User: How does a nanobody grip a surface where exposed hydrophobic side chains lie among charges of both signs and bare backbone? That is the problem at this site on a bacterial WxcM-like domain-containing protein.

The target sequence is MKPIPKHSDERGFLIEFLREDENILNFKGQVYASTISPGDIRGNHYHNEKTEIFCVLKGKLKVLIQNINSNKVDEFILDGNKEDLDRLLVPPKFAHTFTNIGNEEVILLAWGNKVHNHEDPDQYEFIIKKQ

The starting nanobody is QVQLQESGGGLVQAGGSLRLSCAVSGITFSAFVMYWYRQAPGKQRELVAIITIKEKILYADSAKGRFTISRDNTKNTVYLQMDNLKPEDTAVYYCNASNQDGNYWGQGTQVTVSS

In silico complex, binder last:
């Protein structure tokens, strides 16, 4: 996806995460945020129907992405210190793993094209074994 | 100079075991997340395992139940213990070190599993 500019001044910054006039989504669904501590991993799942778009506002996140029907692993870096912030689109059937590879807390912003249903979450574990 | 040197590969019969090592120099090893990947001939590189600076561990589906990743920060070394090896595990195995300061790859070590 096209990177988005930070509109910065001495007080902080503002981003326009997703805009209707980009014609890349139907604007239905849910926006959420989460944090990831240094050395922690989140995700480790895929969705059957949901598409998500991710952006990192602070910290540095290594994202591994794999179609569940393939052995190919793609690597992306989402870095909140860049002048223009990258956005990562994850389609259905793509497992994703977020690893905080930095020394500060990651703030992850996300949009999904379906509201999270706590009784039927459309989340399927991509196989992870306990140590 | 940053160096990642894999070792411990070789030829082994199906059902056998190998222990891979990746010795790391030129960085502060304890500050890096360590990865093992593999690439079979004609195929894309795939993840095998991750171990973070907090020793949080993730295994790819292909490695679950048979492989164990570990690290020794006193020896600047990450390990991959591979048990019950199968012909489909035949690949070049690479280690990777990543953090906010860098992303470094080893040259790989060949693992060949015969039937």
């Amino acid at each position: 996806m096209k990177p988005i500019p930070k509109h910065s001044d001495e007080r902080g910054f503002l981003i326009e995460f997703l805009r209707e006039d980009e014609n890349i989504l139907n604007f239905k669904g849910q926006v959420y945020a989460s944090t990831i501590s240094p050395g922690d991993i989140r995700g480790n799942h895929y969705h059957n129907e949901k598409t998500e778009i991710f952006c990192v506002l602070k910290g540095k996140l290594k994202v591994l992405i794999q179609n569940i029907n393939s052995n190919k692993v793609d690597e992306f870096i989402l870095d909140g210190n860049k002048e223009d912030l990258d956005r990562l689109l994850v389609p259905p059937k793509f497992a994703h793993t977020f690893t905080n590879i930095g020394n500060e807390e990651v703030i992850l912003l996300a949009w999904g094209n379906k509201v999270h249903n706590h009784e039927d979450p459309d989340q399927y574990e991509f196989i992870i074994k306990k140590q | 100079q940053v160096q990642l040197q894999e070792s411990g590969g070789g030829l082994v019969q199906a059902g056998g075991s190998l222990r891979l090592s990746c010795a790391v120099s030129g960085i502060t090893f304890s500050a890096f997340v360590m990865y093992w990947y593999r690439q079979a001939p004609g195929k894309q590189r795939e993840l095998v395992a991750i171990i973070t600076i907090k020793e949080k561990i993730l295994y790819a589906d292909s490695a679950k139940g048979r492989f164990t990743i570990s690290r020794d920060n006193t020896k600047n070394t990450v390990y991959l213990q591979m048990d019950n090896l199968k012909p489909e595990d035949t690949a070049v195995y690479y280690c990777n070190a990543s953090n906010q300061d860098g992303n470094y790859w080893g040259q790989g070590t060949q693992v060949t599993v015969s039937s």

Model: It has to cover the nonpolar patches while giving nearby polar groups suitable partners. Every structure and change in binding here is computed, with no measurement to confirm it. Numbering is sequential along each chain, not an antibody scheme. Mutations are always in the nanobody, and each is compared with the working design, the best so far.

User: The first round is Leu58Trp, in CDR2. Leucine rests against the target's Ile41, Asn44, Thr97 and Ile128. What happens?

Model: Predicted binding is weaker, so the starting sequence remains the working design. The variant has no reliable pose, leaving no contacts to explain why.

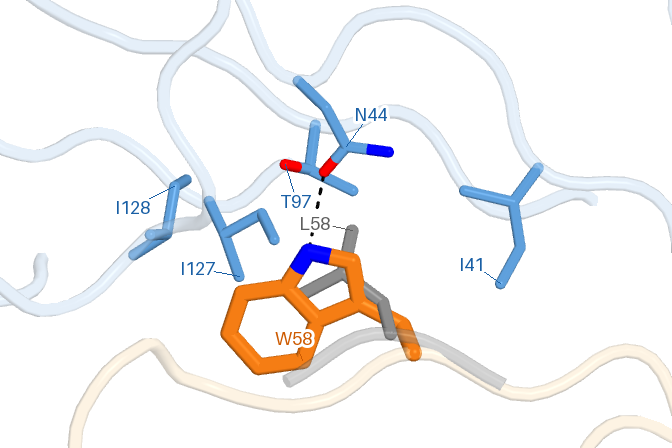
Leu58Trp near target Ile41, Asn44, Thr97 and Ile128, with the old side chain gray, the new one orange and target residues blue. The close-ups each come from a single predicted structure, whose polar contacts are dashed; the text counts only contacts that most of the models share.

User: Lys54, also in CDR2, forms a salt bridge with target Asp40, hydrogen-bonds to the Pro38 backbone and touches Gly39. What about Lys54Ser?

Model: It is predicted to be deleterious, and lysine stays. The model cannot place this variant with confidence, but a short, neutral serine would presumably forfeit the charge pairing.

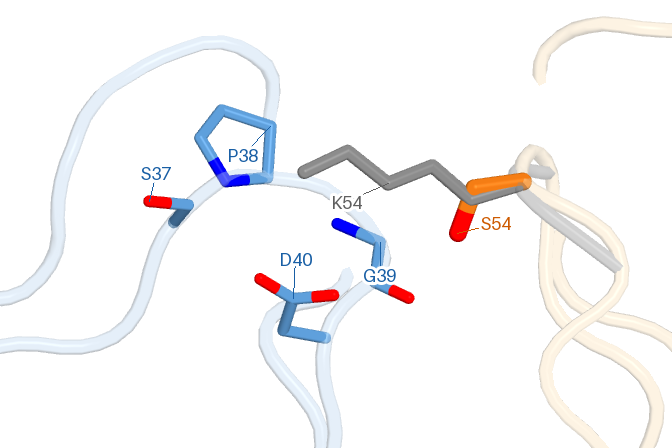
Lys54Ser, overlaid on the earlier pose, beside target Pro38, Gly39 and Asp40.

User: In CDR3, Ser98 hydrogen-bonds to target Lys62. How does Ser98Glu fare?

Model: Predicted binding is stronger, and Glu98 joins the working design. Glutamate makes a salt bridge with Lys62 and lies against target Ile101, so the likely gain is a complementary charge with extra reach. Elsewhere, binder Tyr37 meets target Glu75, while binder Val33, Tyr35 and Glu46 lose contact with Thr99, Lys62 and Asn71, respectively.

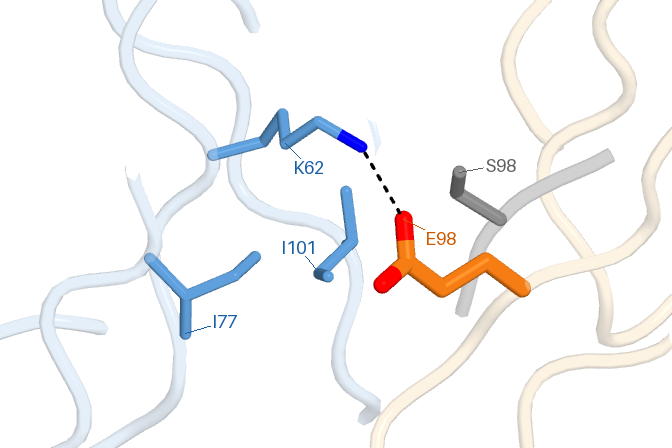
Ser98Glu with target Lys62, Ile77 and Ile101.

User: Gln100 in the same loop touches target Gly102 and hydrogen-bonds to the backbone of target Asn103. And Gln100Glu?

Model: By the model, it is less likely to bind, so glutamine is kept. Glutamate hydrogen-bonds to Asn103 and, through its backbone, to target Lys60 and Ile101, but it sits close to target Glu104. That repulsion may outweigh the hydrogen bonds. Binder Leu58 also loses contact with Ile41.

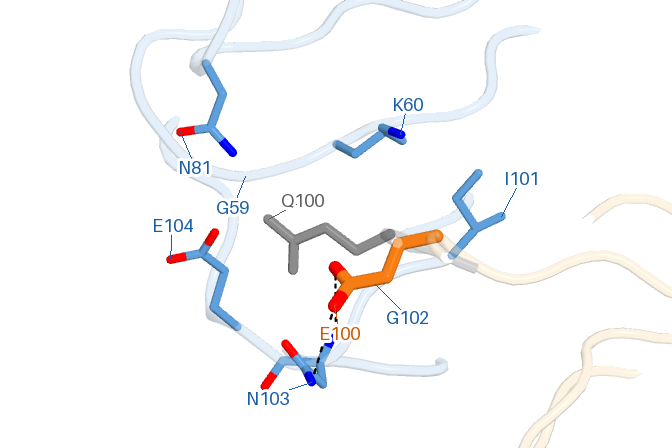
Gln100Glu among target Lys60, Ile101, Gly102, Asn103 and Glu104.

User: Glu98 pairs with target Lys62 and leans on Ile101. What does Glu98Tyr do?

Model: Predicted binding is far weaker, and Glu98 stays. No dependable pose emerges. Tyrosine can hydrogen-bond but lacks the negative charge, and its rigid ring may fit poorly.

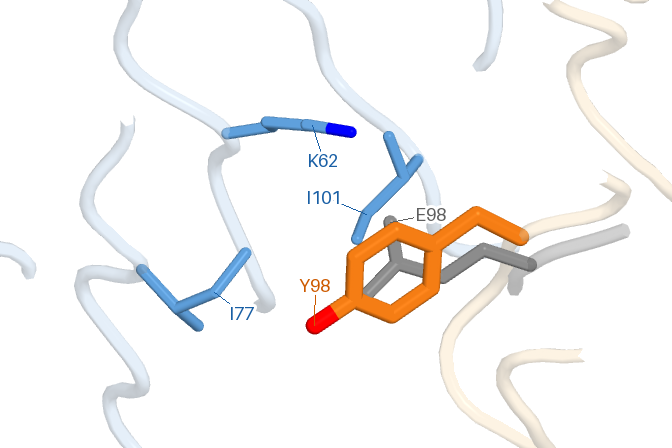
Glu98Tyr beside target Lys62, Ile77 and Ile101.

User: Its CDR3 neighbour Asn99 only grazes target Ile101. What about Asn99Arg?

Model: This is predicted to be strongly deleterious and is dropped. The model finds no convincing arrangement, and so faint an original contact does not explain the loss. A long cation might disturb the loop or be repelled by the target's lysines.

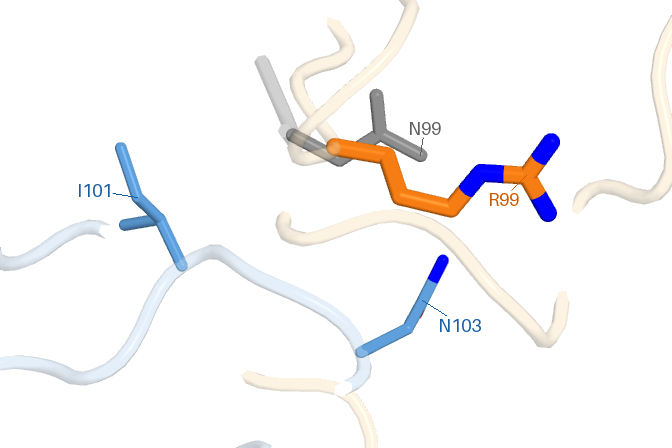
Asn99Arg near target Ile101 and Asn103.

User: Next is Lys54His, replacing the lysine that engages target Pro38, Gly39 and Asp40.

Model: Predicted binding is weaker, so Lys54 remains. Histidine keeps the Pro38 backbone hydrogen bond and the Gly39 contact, and binder Val33 regains target Thr99, but the Asp40 salt bridge disappears. Histidine is mostly uncharged at neutral pH, so this result and the serine one both suggest that the charge matters.

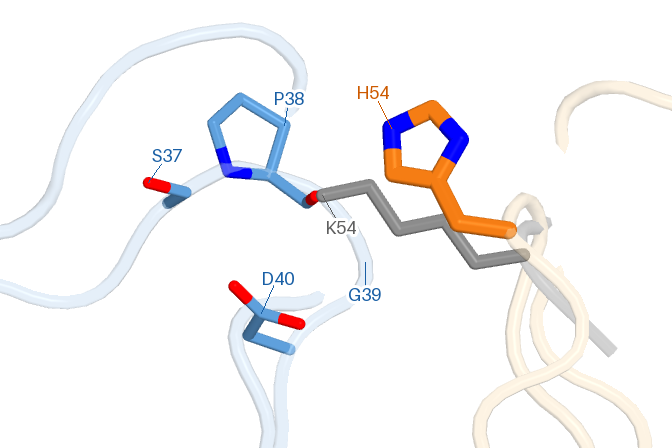
Lys54His with target Pro38, Gly39 and Asp40.

User: Lys56 in CDR2 also forms a salt bridge with target Asp40, and it lies against Ile41. How does Lys56Arg compare?

Model: The variant is less likely to bind, by the model, and is set aside. Arginine keeps the salt bridge but loses Ile41, and binder Lys54 packs less closely against Asp40. The broader guanidinium group probably fits less well, despite carrying the same charge.

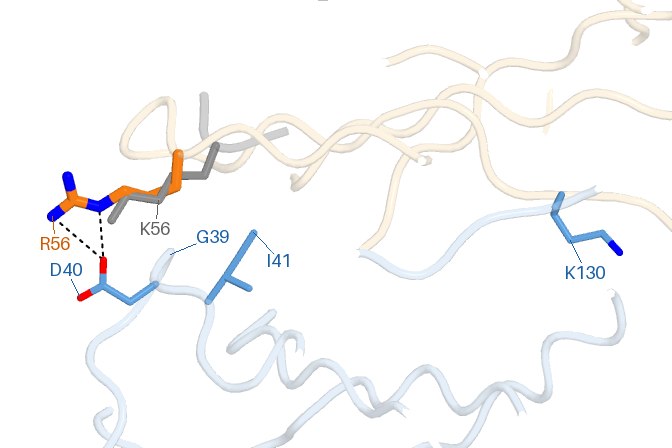
Lys56Arg beside target Gly39, Asp40 and Ile41.

User: Ile53, in that loop too, rests on target Gly39. What follows from Ile53Thr?

Model: It is predicted to be beneficial, and the working design now carries Ile53Thr/Ser98Glu. Threonine merely brushes target Pro38 and Gly39, so the contacts do not account for the gain. Perhaps a smaller, more polar side chain suits this edge of the interface.

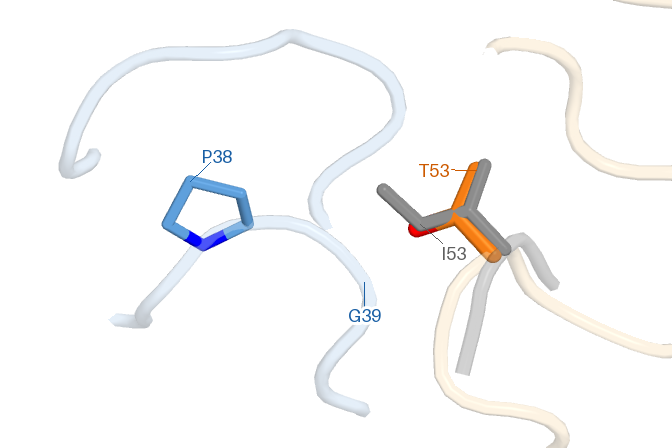
Ile53Thr next to target Pro38 and Gly39.

User: Leu58 now touches target Ile41 and Thr97. What about Leu58Asn?

Model: Predicted binding is much weaker, and leucine stays. Asparagine hydrogen-bonds to target Asn44, and binder Gln100 gains a backbone hydrogen bond with Ile101, but both of leucine's packing contacts go. New hydrogen bonds apparently cannot replace nonpolar contact here.

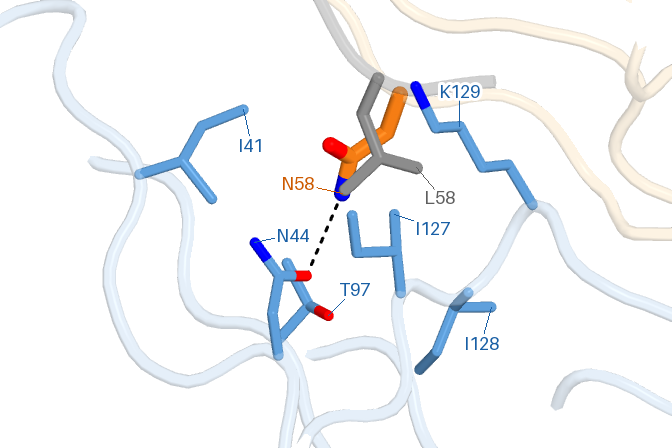
Leu58Asn among target Ile41, Asn44, Thr97 and Ile128.

User: And Glu98Lys, where glutamate engages target Lys62 and Ile101?

Model: By the model, this is far less likely to bind, so Glu98 is retained. The pose is too uncertain to read, but a cation facing Lys62 would plausibly turn attraction into repulsion. Of serine, tyrosine, lysine and glutamate, the predictions favor the only acid.

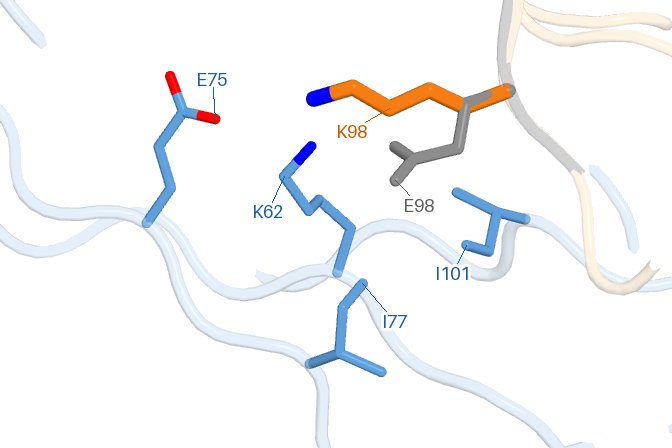
Glu98Lys, overlaid on the earlier pose, near target Lys62, Glu75 and Ile101.

User: Thr52 in CDR2 hydrogen-bonds to the backbone of target Gly39 and nestles against Gly39 and Ile41. What does Thr52Arg do?

Model: It is predicted to be highly deleterious and is not kept. There is no trustworthy pose. Threonine sits close to the target's backbone, where arginine probably has too little room and could not reproduce that short-range hydrogen bond.

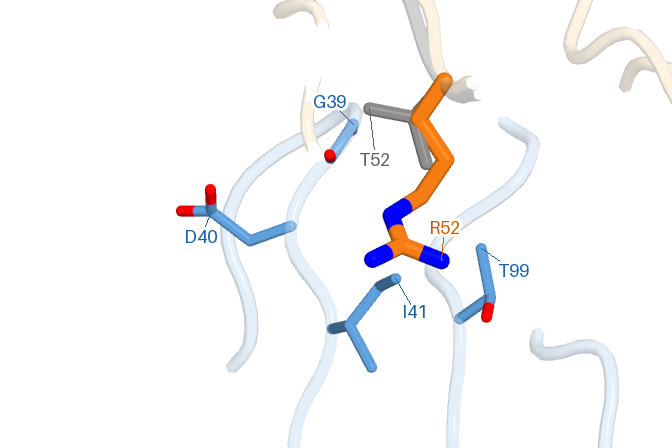
Thr52Arg, overlaid on the earlier pose, with target Gly39, Asp40, Ile41 and Thr99.

User: Leu58Trp comes up again, now on the Ile53Thr/Ser98Glu design, where leucine contacts target Ile41 and Thr97. What is the result?

Model: Predicted binding is stronger this time, and Trp58 enters the working design. The indole lies on a different patch, target Leu64 and Val73, and binder Tyr35 regains Lys62. Covering those hydrophobic side chains is the likely benefit. The same mutation was predicted to be deleterious in the starting sequence, so its value seems to depend on Thr53, Glu98 or both, which these rounds do not separate.

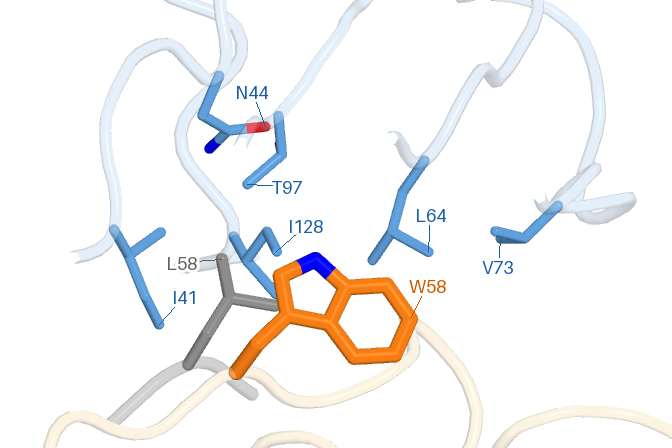
Leu58Trp with target Ile41, Leu64, Val73 and Thr97.

User: The nanobody's own Asn103, in CDR3, has no lasting contact with the target. What about Asn103Asp?

Model: The mutation is predicted to be neutral and is not carried forward. Aspartate makes no steady contact either, so the added charge probably just faces solvent.

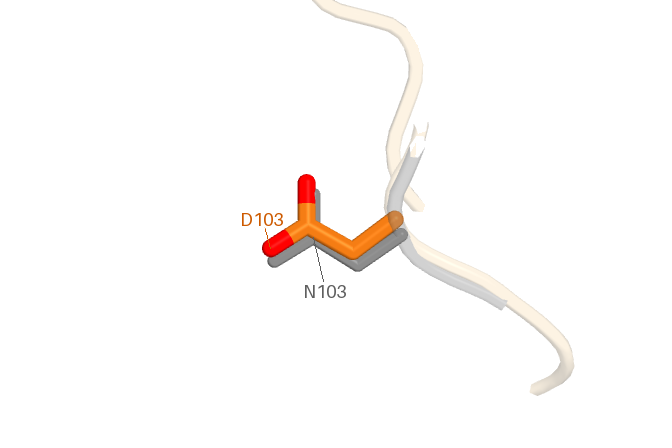
Asn103Asp in the nanobody, with no target residue close enough to draw.

User: Ile57 in CDR2 only skims target Ile41. How does Ile57Lys fare?

Model: Predicted binding is far weaker, so isoleucine stays. Lysine skims Ile41 just as lightly, and binder Tyr35 loses target Lys62. These contacts hardly explain so large a drop. Isoleucine may help hold the shape of the strand that carries Trp58.

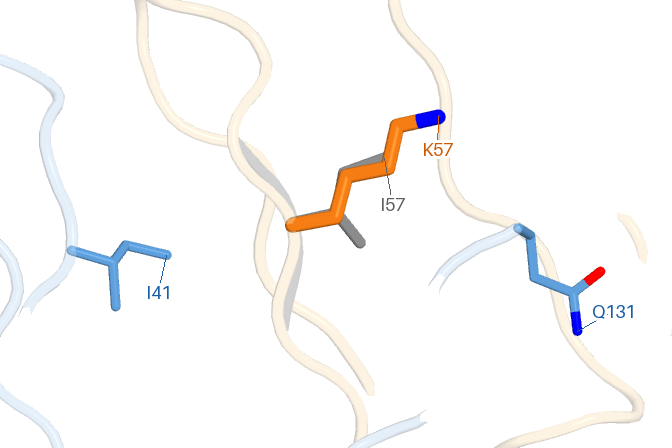
Ile57Lys near target Ile41 and Gln131.

User: Gln100 now touches target Gly102 and Asn103, hydrogen-bonding to both the backbone and the side chain of the latter. And Gln100Leu?

Model: It is much less likely to bind, by the model, and Gln100 remains. No well-defined pose results, but leucine's side chain cannot make those hydrogen bonds. Taken with the glutamate result, this suggests a position that prefers a polar, uncharged group.

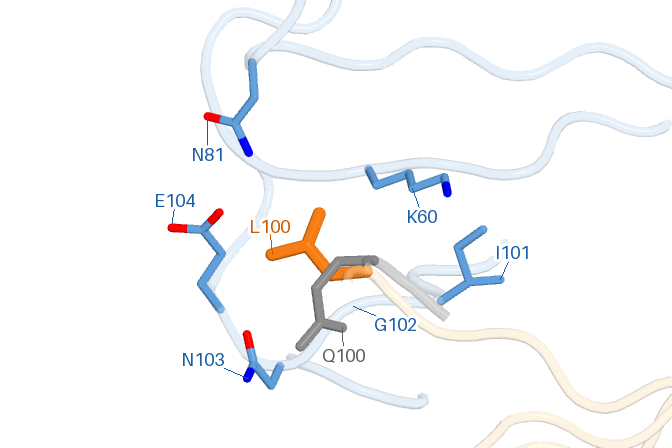
Gln100Leu beside target Gly102, Asn103 and Glu104.

User: Ala31 in CDR1 makes no steady contact with the target. What does Ala31Lys change?

Model: Predicted binding is about the same, and the working design keeps alanine. Lysine finds no lasting partner either. Binder Tyr35 loses target Lys62 here too, which suggests that this contact alone decides little.

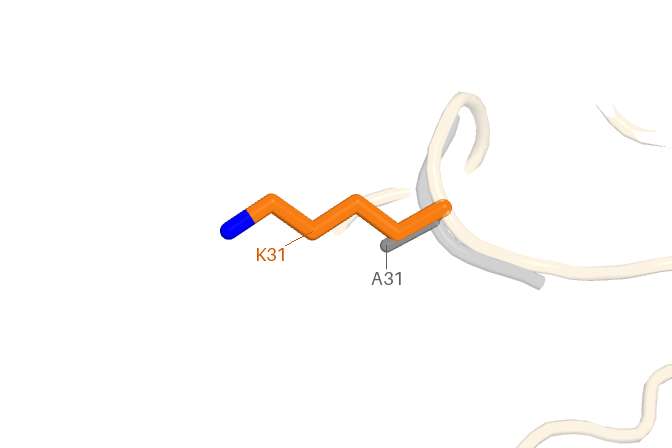
Ala31Lys, with no target residue near enough to show.

User: Asn99 now hydrogen-bonds through its backbone to target Lys60. What about Asn99Lys?

Model: It is predicted to be severely deleterious, so Asn99 stays. The model settles on no clear pose. Lysine could in principle keep a backbone hydrogen bond, so the side chain is the likelier cause. As with arginine, a long cation may distort CDR3 or sit badly near target Lys60 and Lys62.

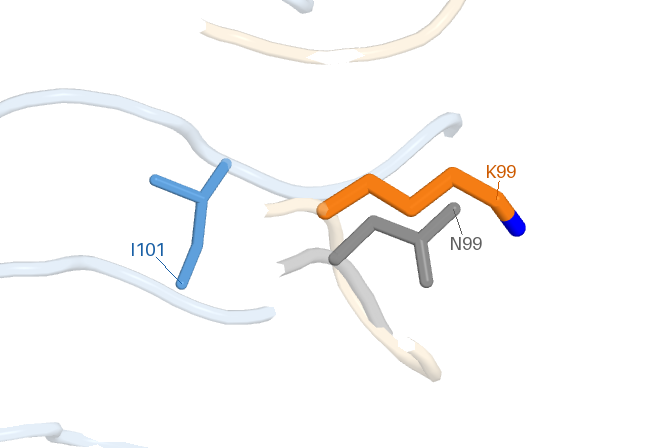
Asn99Lys near target Ile101.

User: Which design comes out best overall?

Model: The one carrying Ile53Thr/Leu58Trp/Ser98Glu. Its predicted binding is far stronger than that of the starting nanobody, though the modelled interface is only moderately confident.

Its sequence is QVQLQESGGGLVQAGGSLRLSCAVSGITFSAFVMYWYRQAPGKQRELVAIITTKEKIWYADSAKGRFTISRDNTKNTVYLQMDNLKPEDTAVYYCNAENQDGNYWGQGTQVTVSS

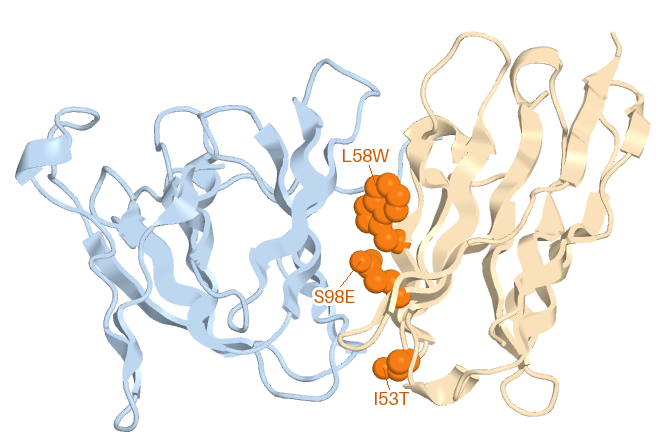
The whole final complex, with the target pale blue, the binder pale orange and the side chains that differ from the start as orange spheres.

User: So what does this target want from a binder?

Model: The predictions favor opposite charges at two anchors: binder Glu98 against target Lys62, and binder Lys54 against target Asp40. In CDR2 they also favor a small hydrogen-bonding threonine at 52 against the Gly39 backbone, threonine over isoleucine at 53, lysine over arginine at 56 beside Ile41, and isoleucine over lysine at 57. Position 58 does best with a hydrophobic side chain, and with Thr53 and Glu98 present, that is tryptophan on target Leu64 and Val73.

In CDR3, they favor asparagine at 99 and a neutral amide at 100 facing target Asn103. Binder Tyr37 and Leu47 add framework contacts around target Glu75, although no round tests them, while positions 31 and 103 appear tolerant.

The predictions disfavor lysine or tyrosine at 98, long cations at 52 or 99, an acid or leucine at 100, asparagine at 58 and loss of the positive charge at 54. They also suggest judging a mutation again once the rest of the binder has changed.